Substitutions in a minibinder against an archaeal thioredoxin-like protein

The target is a thioredoxin-like fold domain-containing protein from Archaea, possibly a single domain of it.

Target sequence: MRHKFEIFSGGCELCKKAIETLKDNISEKHEIVEYSLKSPIQEEIQEKIKKYDINVVPSIIVDEEHKYTGILKSEEIKKIIEDS

Starting binder sequence: NSPEERRKKENEVRNMVILISALFQEPSKMRELKRKLRRLGTKSSRKLVRILDKLLRKGGFTKEVQELAKREARRYFSLEELRELNDILSDVLN

Co-folded model of the target and the binder:
């Protein structure tokens, strides 16, 4: 099953690591969307922040439903991909 | 103090909290930010330094600290001040 991962990033090292860990653990069939929270924040990104109640970075939204704060570990990513 | 203006202010308050969460992970950038705010010397920039120091003494960016940051930012800054400060925060991070 194809999954969508939306990553909210503030440019910090933990954010970069979160992105790299995700890319290292999923195949290209899955979608990764990266939202940079550089001010001024674009209107469509602001709408996503409100929709998902984002308050910290990094934050990852899976399949427009599940919110994870911090880094998704390899084991967690594999479980998400396998359980679908 | 229109509903739309209140919503815009709430957006900027949340944006500030998000940017602070990133700065908590970057101690050297947090120190750079505080130096820039002190040099700028405005009432709002000095207030932000005091808020950051209060948050840092809590030890981590927990839910409690997030809510404290929101309350402090909402209480002490106008929409225009929030926008100016958020530009500075973002520039330091990026």
């Amino acid at each position: 099953m194809r999954h969508k991962f939306e990553i909210f990033s503030g440019g910090c090292e933990l954010c970069k690591k979160a992105i790299e860990t995700l890319k290292d653990n999923i195949s290209e069939k899955h979608e990764i969307v990266e939202y940079s929270l550089k001010s001024p924040i674009q209107e469509e990104i602001q709408e996503k922040i409100k929709k998902y109640d984002i308050n910290v970075v990094p934050s990852i939204i899976v399949d427009e439903e599940h919110k994870y704060t911090g880094i998704l570990k390899s084991e967690e990513i594999k479980k998400i991909i396998e359980d679908s | 103090n229109s509903p739309e203006e209140r919503r815009k202010k709430e957006n900027e308050v949340r944006n500030m909290v998000i940017l602070i969460s990133a700065l908590f992970q970057e101690p050297s950038k947090m120190r750079e930010l505080k130096r820039k705010l002190r040099r700028l010397g405005t009432k709002s920039s000095r207030k932000l330094v005091r808020i950051l120091d209060k948050l840092l003494r809590k030890g981590g960016f927990t839910k409690e600290v997030q809510e404290l940051a929101k309350r402090e930012a909402r209480r002490y800054f106008s929409l225009e001040e929030l926008r100016e400060l958020n530009d500075i925060l973002s520039d330091v991070l990026n």

Every structure here is computed, and every statement about binding is inferred from those models rather than measured.

1. With the starting design as the reference, what happens when I18->M and A22->V are made together? In the binder's first helix, I18 lies against target L37, I49, I54, N55 and V57, while A22 touches target C12. Prediction: the variant ranks far lower. M18 loses target V57, and V22 still meets C12. A poorer fit of flexible methionine or crowding by valine could be responsible.

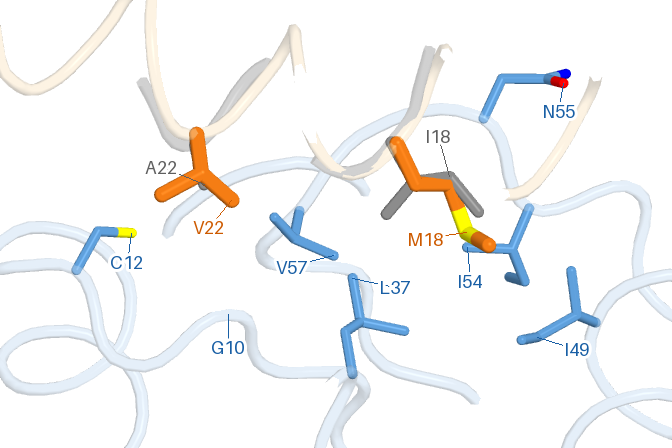
I18->M and A22->V near target C12, L37, I49, I54 and V57, with old side chains gray, new ones orange and target residues blue. In every panel, a dashed line is a polar contact in that particular model; some don't hold up in repeat predictions, and the text doesn't count them.

2. How does I18->T fare alongside E26->L? Binder I18 sits in a largely hydrophobic patch, and E26, in the following loop, touches target C12 and hydrogen-bonds to the backbone of target E13, close to that residue's negative charge. Prediction: binding is greatly reduced. The binder cannot be placed reliably on the target. Threonine offers less nonpolar surface and leucine's side chain cannot hydrogen-bond, so both may contribute.

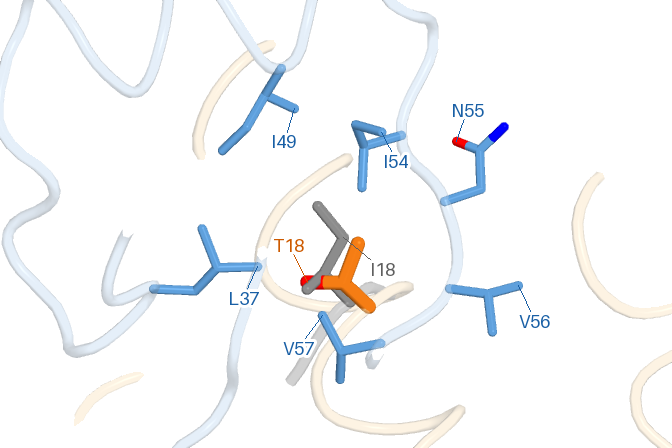
I18->T among target L37, I49, I54, N55, V56 and V57.

3. Binder Q25 contacts target C12 and L14 and hydrogen-bonds to the V57 backbone, while binder K70, in the fourth helix, bonds to target N55. What follows from Q25->I with K70->R? Prediction: this pair ranks lower. R70 preserves the bond to N55, but I25 retains only L14. The loop substitution seems the likelier cause, and a new salt bridge from binder R7 to target E43 does not make up the difference.

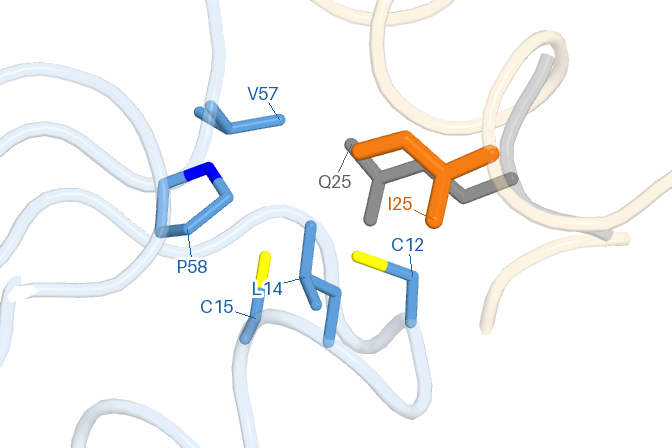
Q25->I beside target C12, L14 and V57.

4. What about L19->I and L93->Y, at the margins of the interface? Binder L19 only grazes target L37, and L93, in the fifth helix, brushes target G10 and G11. Prediction: the variant ranks far below the reference. I19 has no lasting target contact, whereas Y93 rests against target G10 and C12 and hydrogen-bonds to their backbones. These contacts do not explain so large a drop.

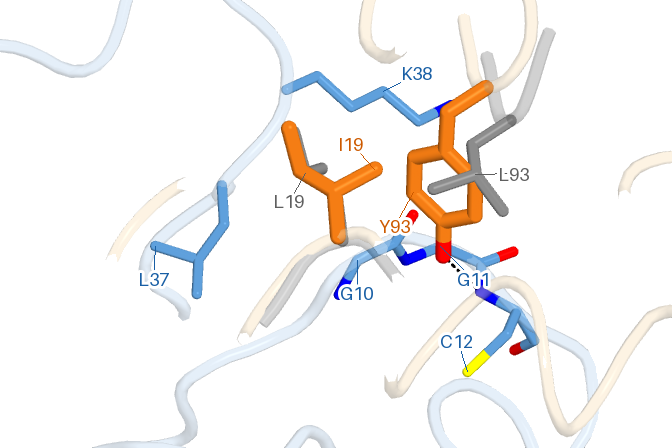
L19->I and L93->Y with target G10, G11, C12, L37 and K38.

5. Binder Q25 and E26 both touch target C12, and they bond to the backbones of target V57 and E13, respectively. What do Q25->W and E26->W do to this loop? Prediction: binding is sharply reduced. W25 just reaches target L14, W26 lies against C12, and both hydrogen bonds disappear. Two bulky indole rings may be hard to fit against this stretch of target backbone.

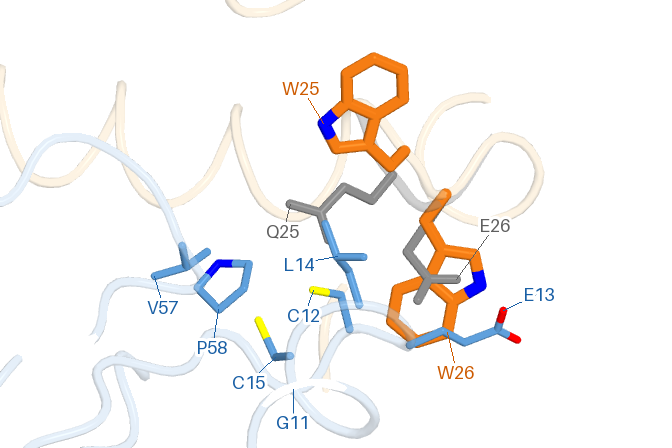
Q25->W and E26->W near target C12, E13, L14 and V57.

6. In the first helix, binder N15 touches target I41 and hydrogen-bonds to target Q46. Where does N15->I place the design? Prediction: it ranks lower. I15 contacts both residues but cannot form the bond, and binder N11 loses its own contact with Q46. A polar partner apparently suits this target glutamine better than a hydrocarbon of similar size.

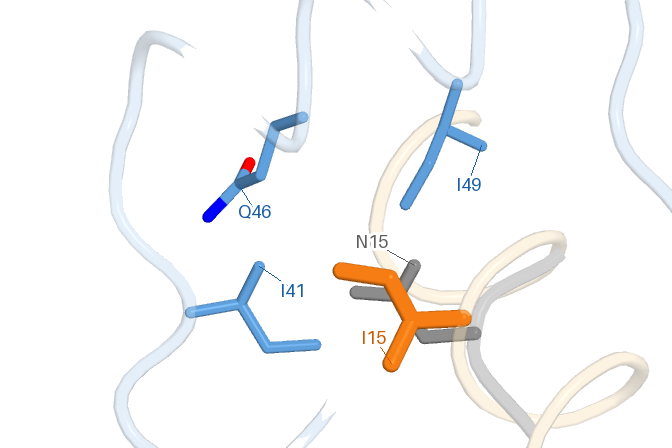
N15->I facing target I41, Q46 and I49.

7. Does it matter if A22->S adds a hydroxyl to the binder methyl group that rests on target C12? Prediction: binding is greatly reduced. S22 still touches C12, and binder S90 gains target K38, so lost contacts are not the explanation. The space may be too tight for an extra atom, particularly a polar one that must give up water to enter.

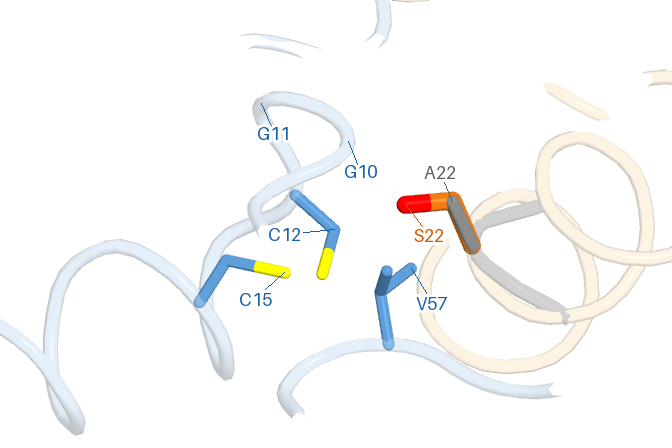
A22->S beside target G10, G11, C12, C15 and V57.

8. Binder N11 leans on target Q46, and binder K70 hydrogen-bonds to target N55. What is the effect of N11->W with K70->S? Prediction: the combination ranks much lower. W11 spreads across target E43 and Q46, while S70 makes no consistent contact. Serine is probably too short to reach N55, although the tryptophan could carry a cost of its own.

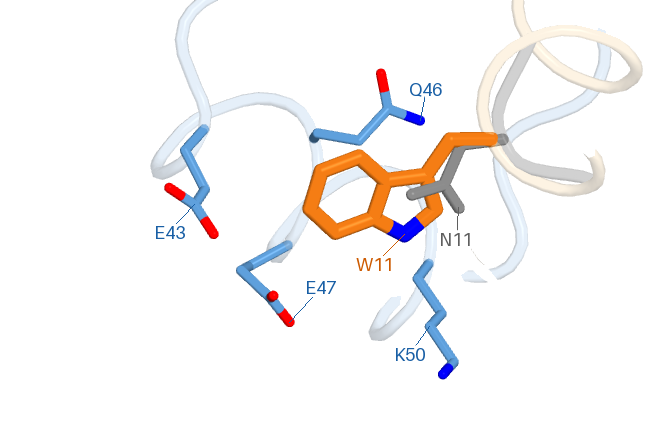
N11->W near target E43, Q46, E47 and K50.

9. Binder E26 touches target C12 and bonds to the backbone of target E13, even though the two glutamates share a charge. How does the neutral substitution E26->F compare? Prediction: it ranks far lower. The model finds no dependable arrangement of the complex. This single change suggests that the backbone hydrogen bond outweighs any charge repulsion, or that a ring fits poorly here.

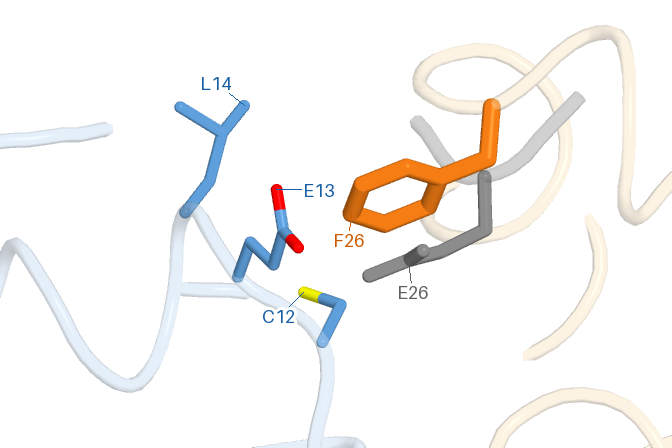
E26->F alongside target C12, E13 and L14.

10. What does Q25->I do alone, replacing the glutamine that meets target C12, L14 and the V57 backbone? Prediction: binding is reduced. Again I25 keeps only L14, and binder Q66 also slips away from target V56. The substitution is therefore enough to give a decline like that of variant 3. The lost contacts may matter, or isoleucine's branching near the backbone may suit this loop poorly.

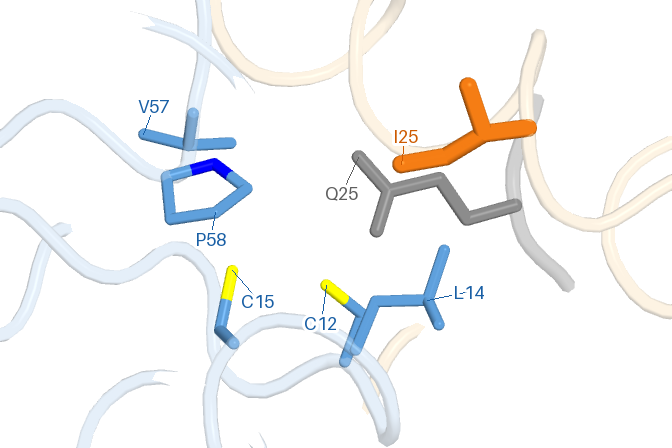
Q25->I with target C12, L14, C15, V57 and P58.

11. Binder I18 nestles among target L37, I49, I54, N55 and V57. How does this mostly nonpolar patch respond to I18->W? Prediction: the variant falls far below the reference. No trustworthy bound position emerges, plausibly because tryptophan overfills the site. Together with the paired methionine and threonine variants, this suggests that the patch selects for shape as well as hydrophobicity.

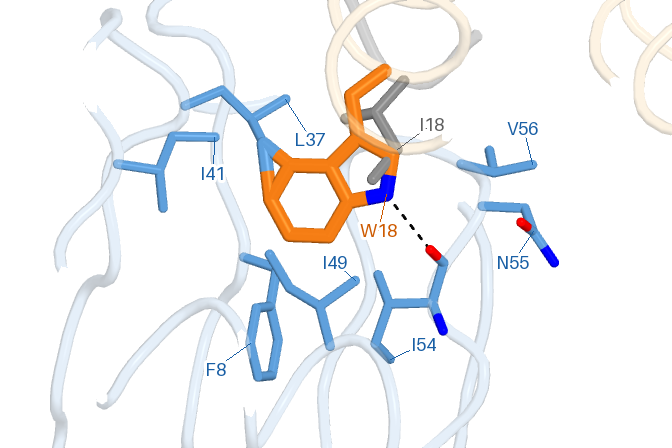
I18->W amid target F8, L37, I41, I49 and I54.

12. Binder R14 lies along target I49, forms a salt bridge with D53, and hydrogen-bonds to N55 and the I54 backbone. What if R14->A is combined with A22->L, at the position facing target C12? Prediction: binding is strongly reduced. The modelled complex is too uncertain for contacts to be read. Alanine cannot supply arginine's polar network and leucine may crowd its neighbours, but their effects cannot be separated.

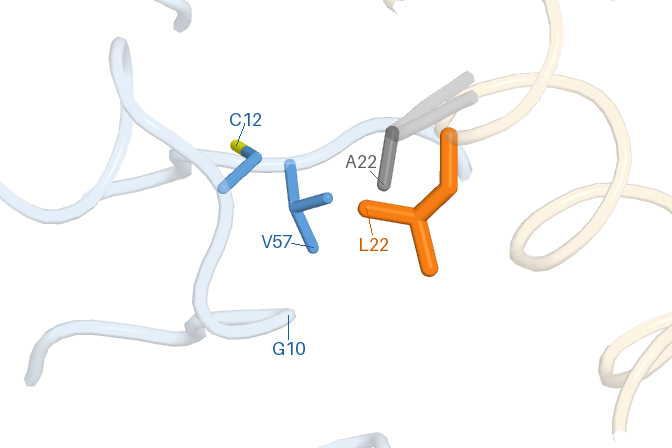
A22->L next to target G10, C12 and V57.

13. How does a long, flexible side chain compare with alanine against target C12, as in A22->M? Prediction: it ranks much lower. M22 meets target G10 and V57 instead. Binder R14 loses its bond to the target I54 backbone, binder N15 leaves target I41, and binder E26 leaves C12, although binder K70 gains a salt bridge to target D53. Such scattered changes suggest that extra bulk displaces the first helix.

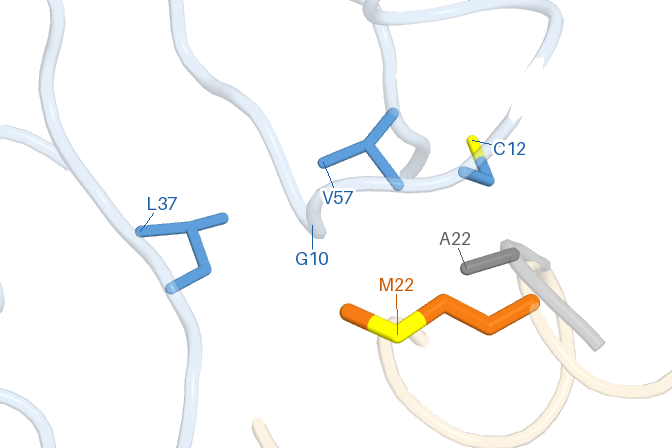
A22->M among target G10, C12, L37 and V57.

14. Binder Q25 touches target C12 and L14 and bonds to the V57 backbone, while the binder's last residue, N94, rests on target K38. What comes of Q25->Y with N94->Q? Prediction: binding is improved, and this variant becomes the reference. Y25 only skims L14, Q94 stays on K38, and binder R7 forms a salt bridge with target E43. That bridge also appears in variant 3, so the contacts do not readily explain the gain. Neither substitution can be credited alone, but the glutamine's bond to V57 is evidently dispensable here.

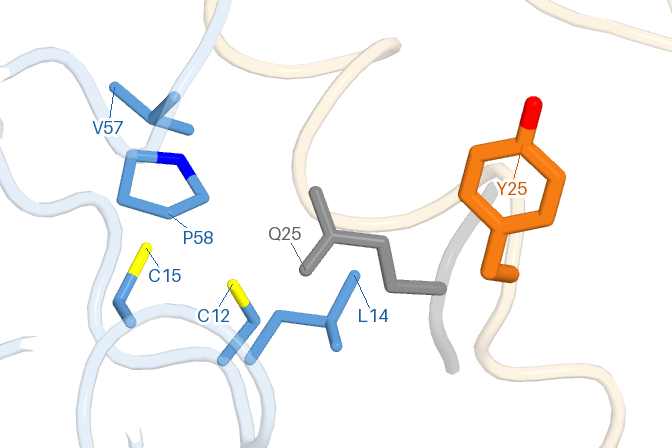
Q25->Y near target C12, L14 and V57.

15. In the new reference, binder E26 lies against target C12 and E13 and still bonds to the E13 backbone. Where does E26->Y rank? Prediction: far lower. Y26 keeps only the C12 contact. Tyrosine can hydrogen-bond, but its hydroxyl sits at the end of a rigid ring and probably cannot take the place of the carboxylate.

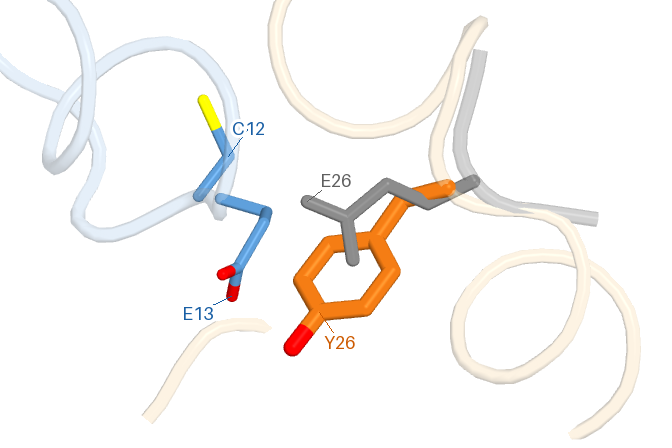
E26->Y beside target C12 and E13.

16. What happens when A22->G removes the binder methyl group that touches target C12? Prediction: binding is essentially unchanged, and the reference keeps alanine. G22 makes only glancing contact with target C12 and V57, binder L93 settles against target G10, and the salt bridge from binder R7 is lost. Given the serine and methionine results, smallness seems to matter more here than the methyl contact itself.

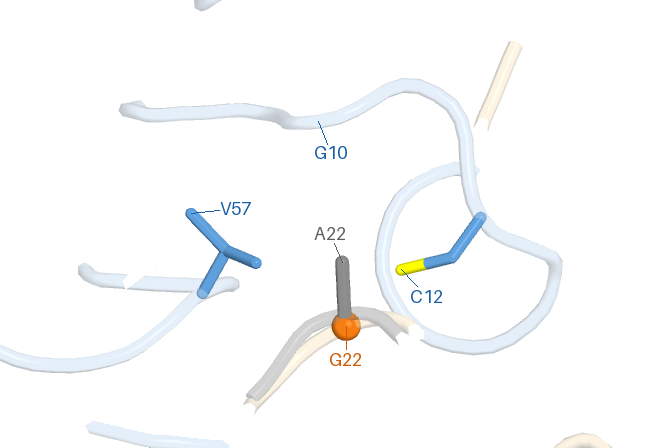
A22->G with target G10, C12 and V57.

17. Binder L19, in the first helix, scarcely reaches target L37. What does L19->F change? Prediction: the variant ranks higher and is carried forward as the reference. F19 lies against target L37, K38, S39 and I41. The broad phenyl ring probably covers a part of this target loop that leucine leaves open, and as the only substitution it can take the credit.

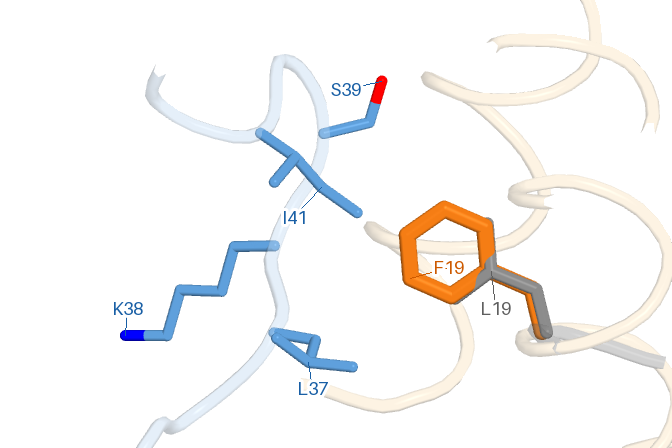
L19->F facing target L37, K38, S39 and I41.

18. Binder F19 covers that target loop, and binder S90, in the fifth helix, touches target K38 and S39 and bonds to the S39 backbone. How do F19->T and S90->L fare together? Prediction: binding is reduced. T19 hardly meets L37, while L90 contacts L37, S39 and I41 without the hydrogen bond. Binder Q66 and Q94 also lose their contacts with target V56 and K38. Leucine seems to replace only part of what the ring and hydroxyl provide.

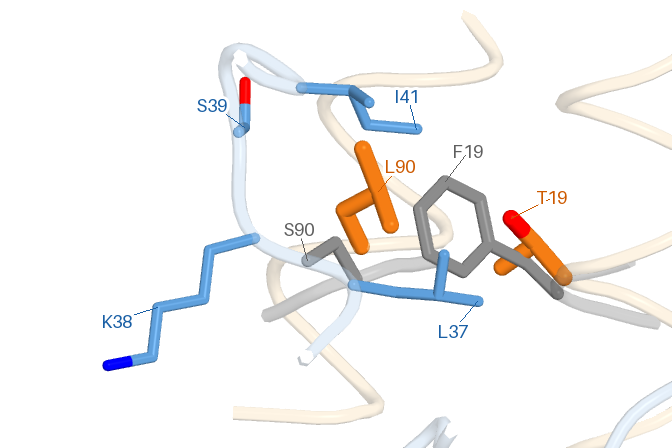
F19->T and S90->L around target L37, K38, S39 and I41.

19. Binder L93 makes only light contact with target G10 and G11. What is the result of the smaller, polar substitution L93->S? Prediction: the variant ranks about the same, so the reference stands. S93 hydrogen-bonds to the G10 backbone, and binder Q94 gains bonds to the backbones of target G10 and L37. Near the end of the chain, these bonds may do little more than replace bonds to water.

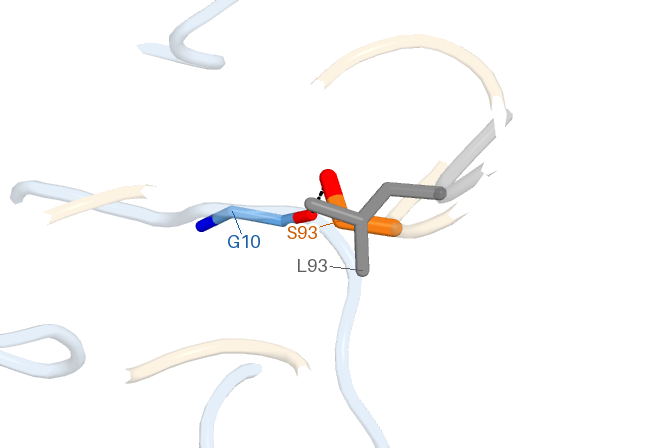
L93->S next to target G10.

The best design overall is variant 17, which carries L19->F, Q25->Y and N94->Q. It ranks far higher than the starting design, and its interface is predicted with confidence.

Final binder sequence: NSPEERRKKENEVRNMVIFISALFYEPSKMRELKRKLRRLGTKSSRKLVRILDKLLRKGGFTKEVQELAKREARRYFSLEELRELNDILSDVLQ

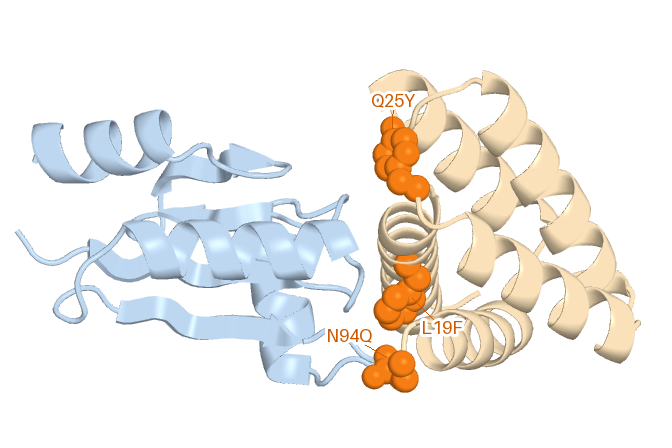
The whole final complex, with the target pale blue, the binder pale orange and the side chains from L19->F, Q25->Y and N94->Q as orange spheres.

What, then, does this target want from a binder? The predictions favor an interface built on the first helix, with isoleucine at 18 against target I49, I54 and V57, phenylalanine at 19 across the target loop from L37 to I41, and nothing larger than alanine at 22, beside target C12.

Around that core, they favor polar side chains with specific partners: binder N15 with target Q46, and binder E26 with the target E13 backbone. The best model also links binder R14 to target D53, I54 and N55, binder K70 to target N55, and binder S90 to target S39, though these three positions are altered only in paired substitutions. Binder Y25 and Q94 are likewise supported only as a pair.

The predictions argue against tryptophan at binder position 18, added bulk at 22, aromatic rings at 26, and isoleucine at 15 or 25. Extra hydrogen bonds from position 93 come with no gain in predicted binding, so a new contact is not by itself evidence of a better design.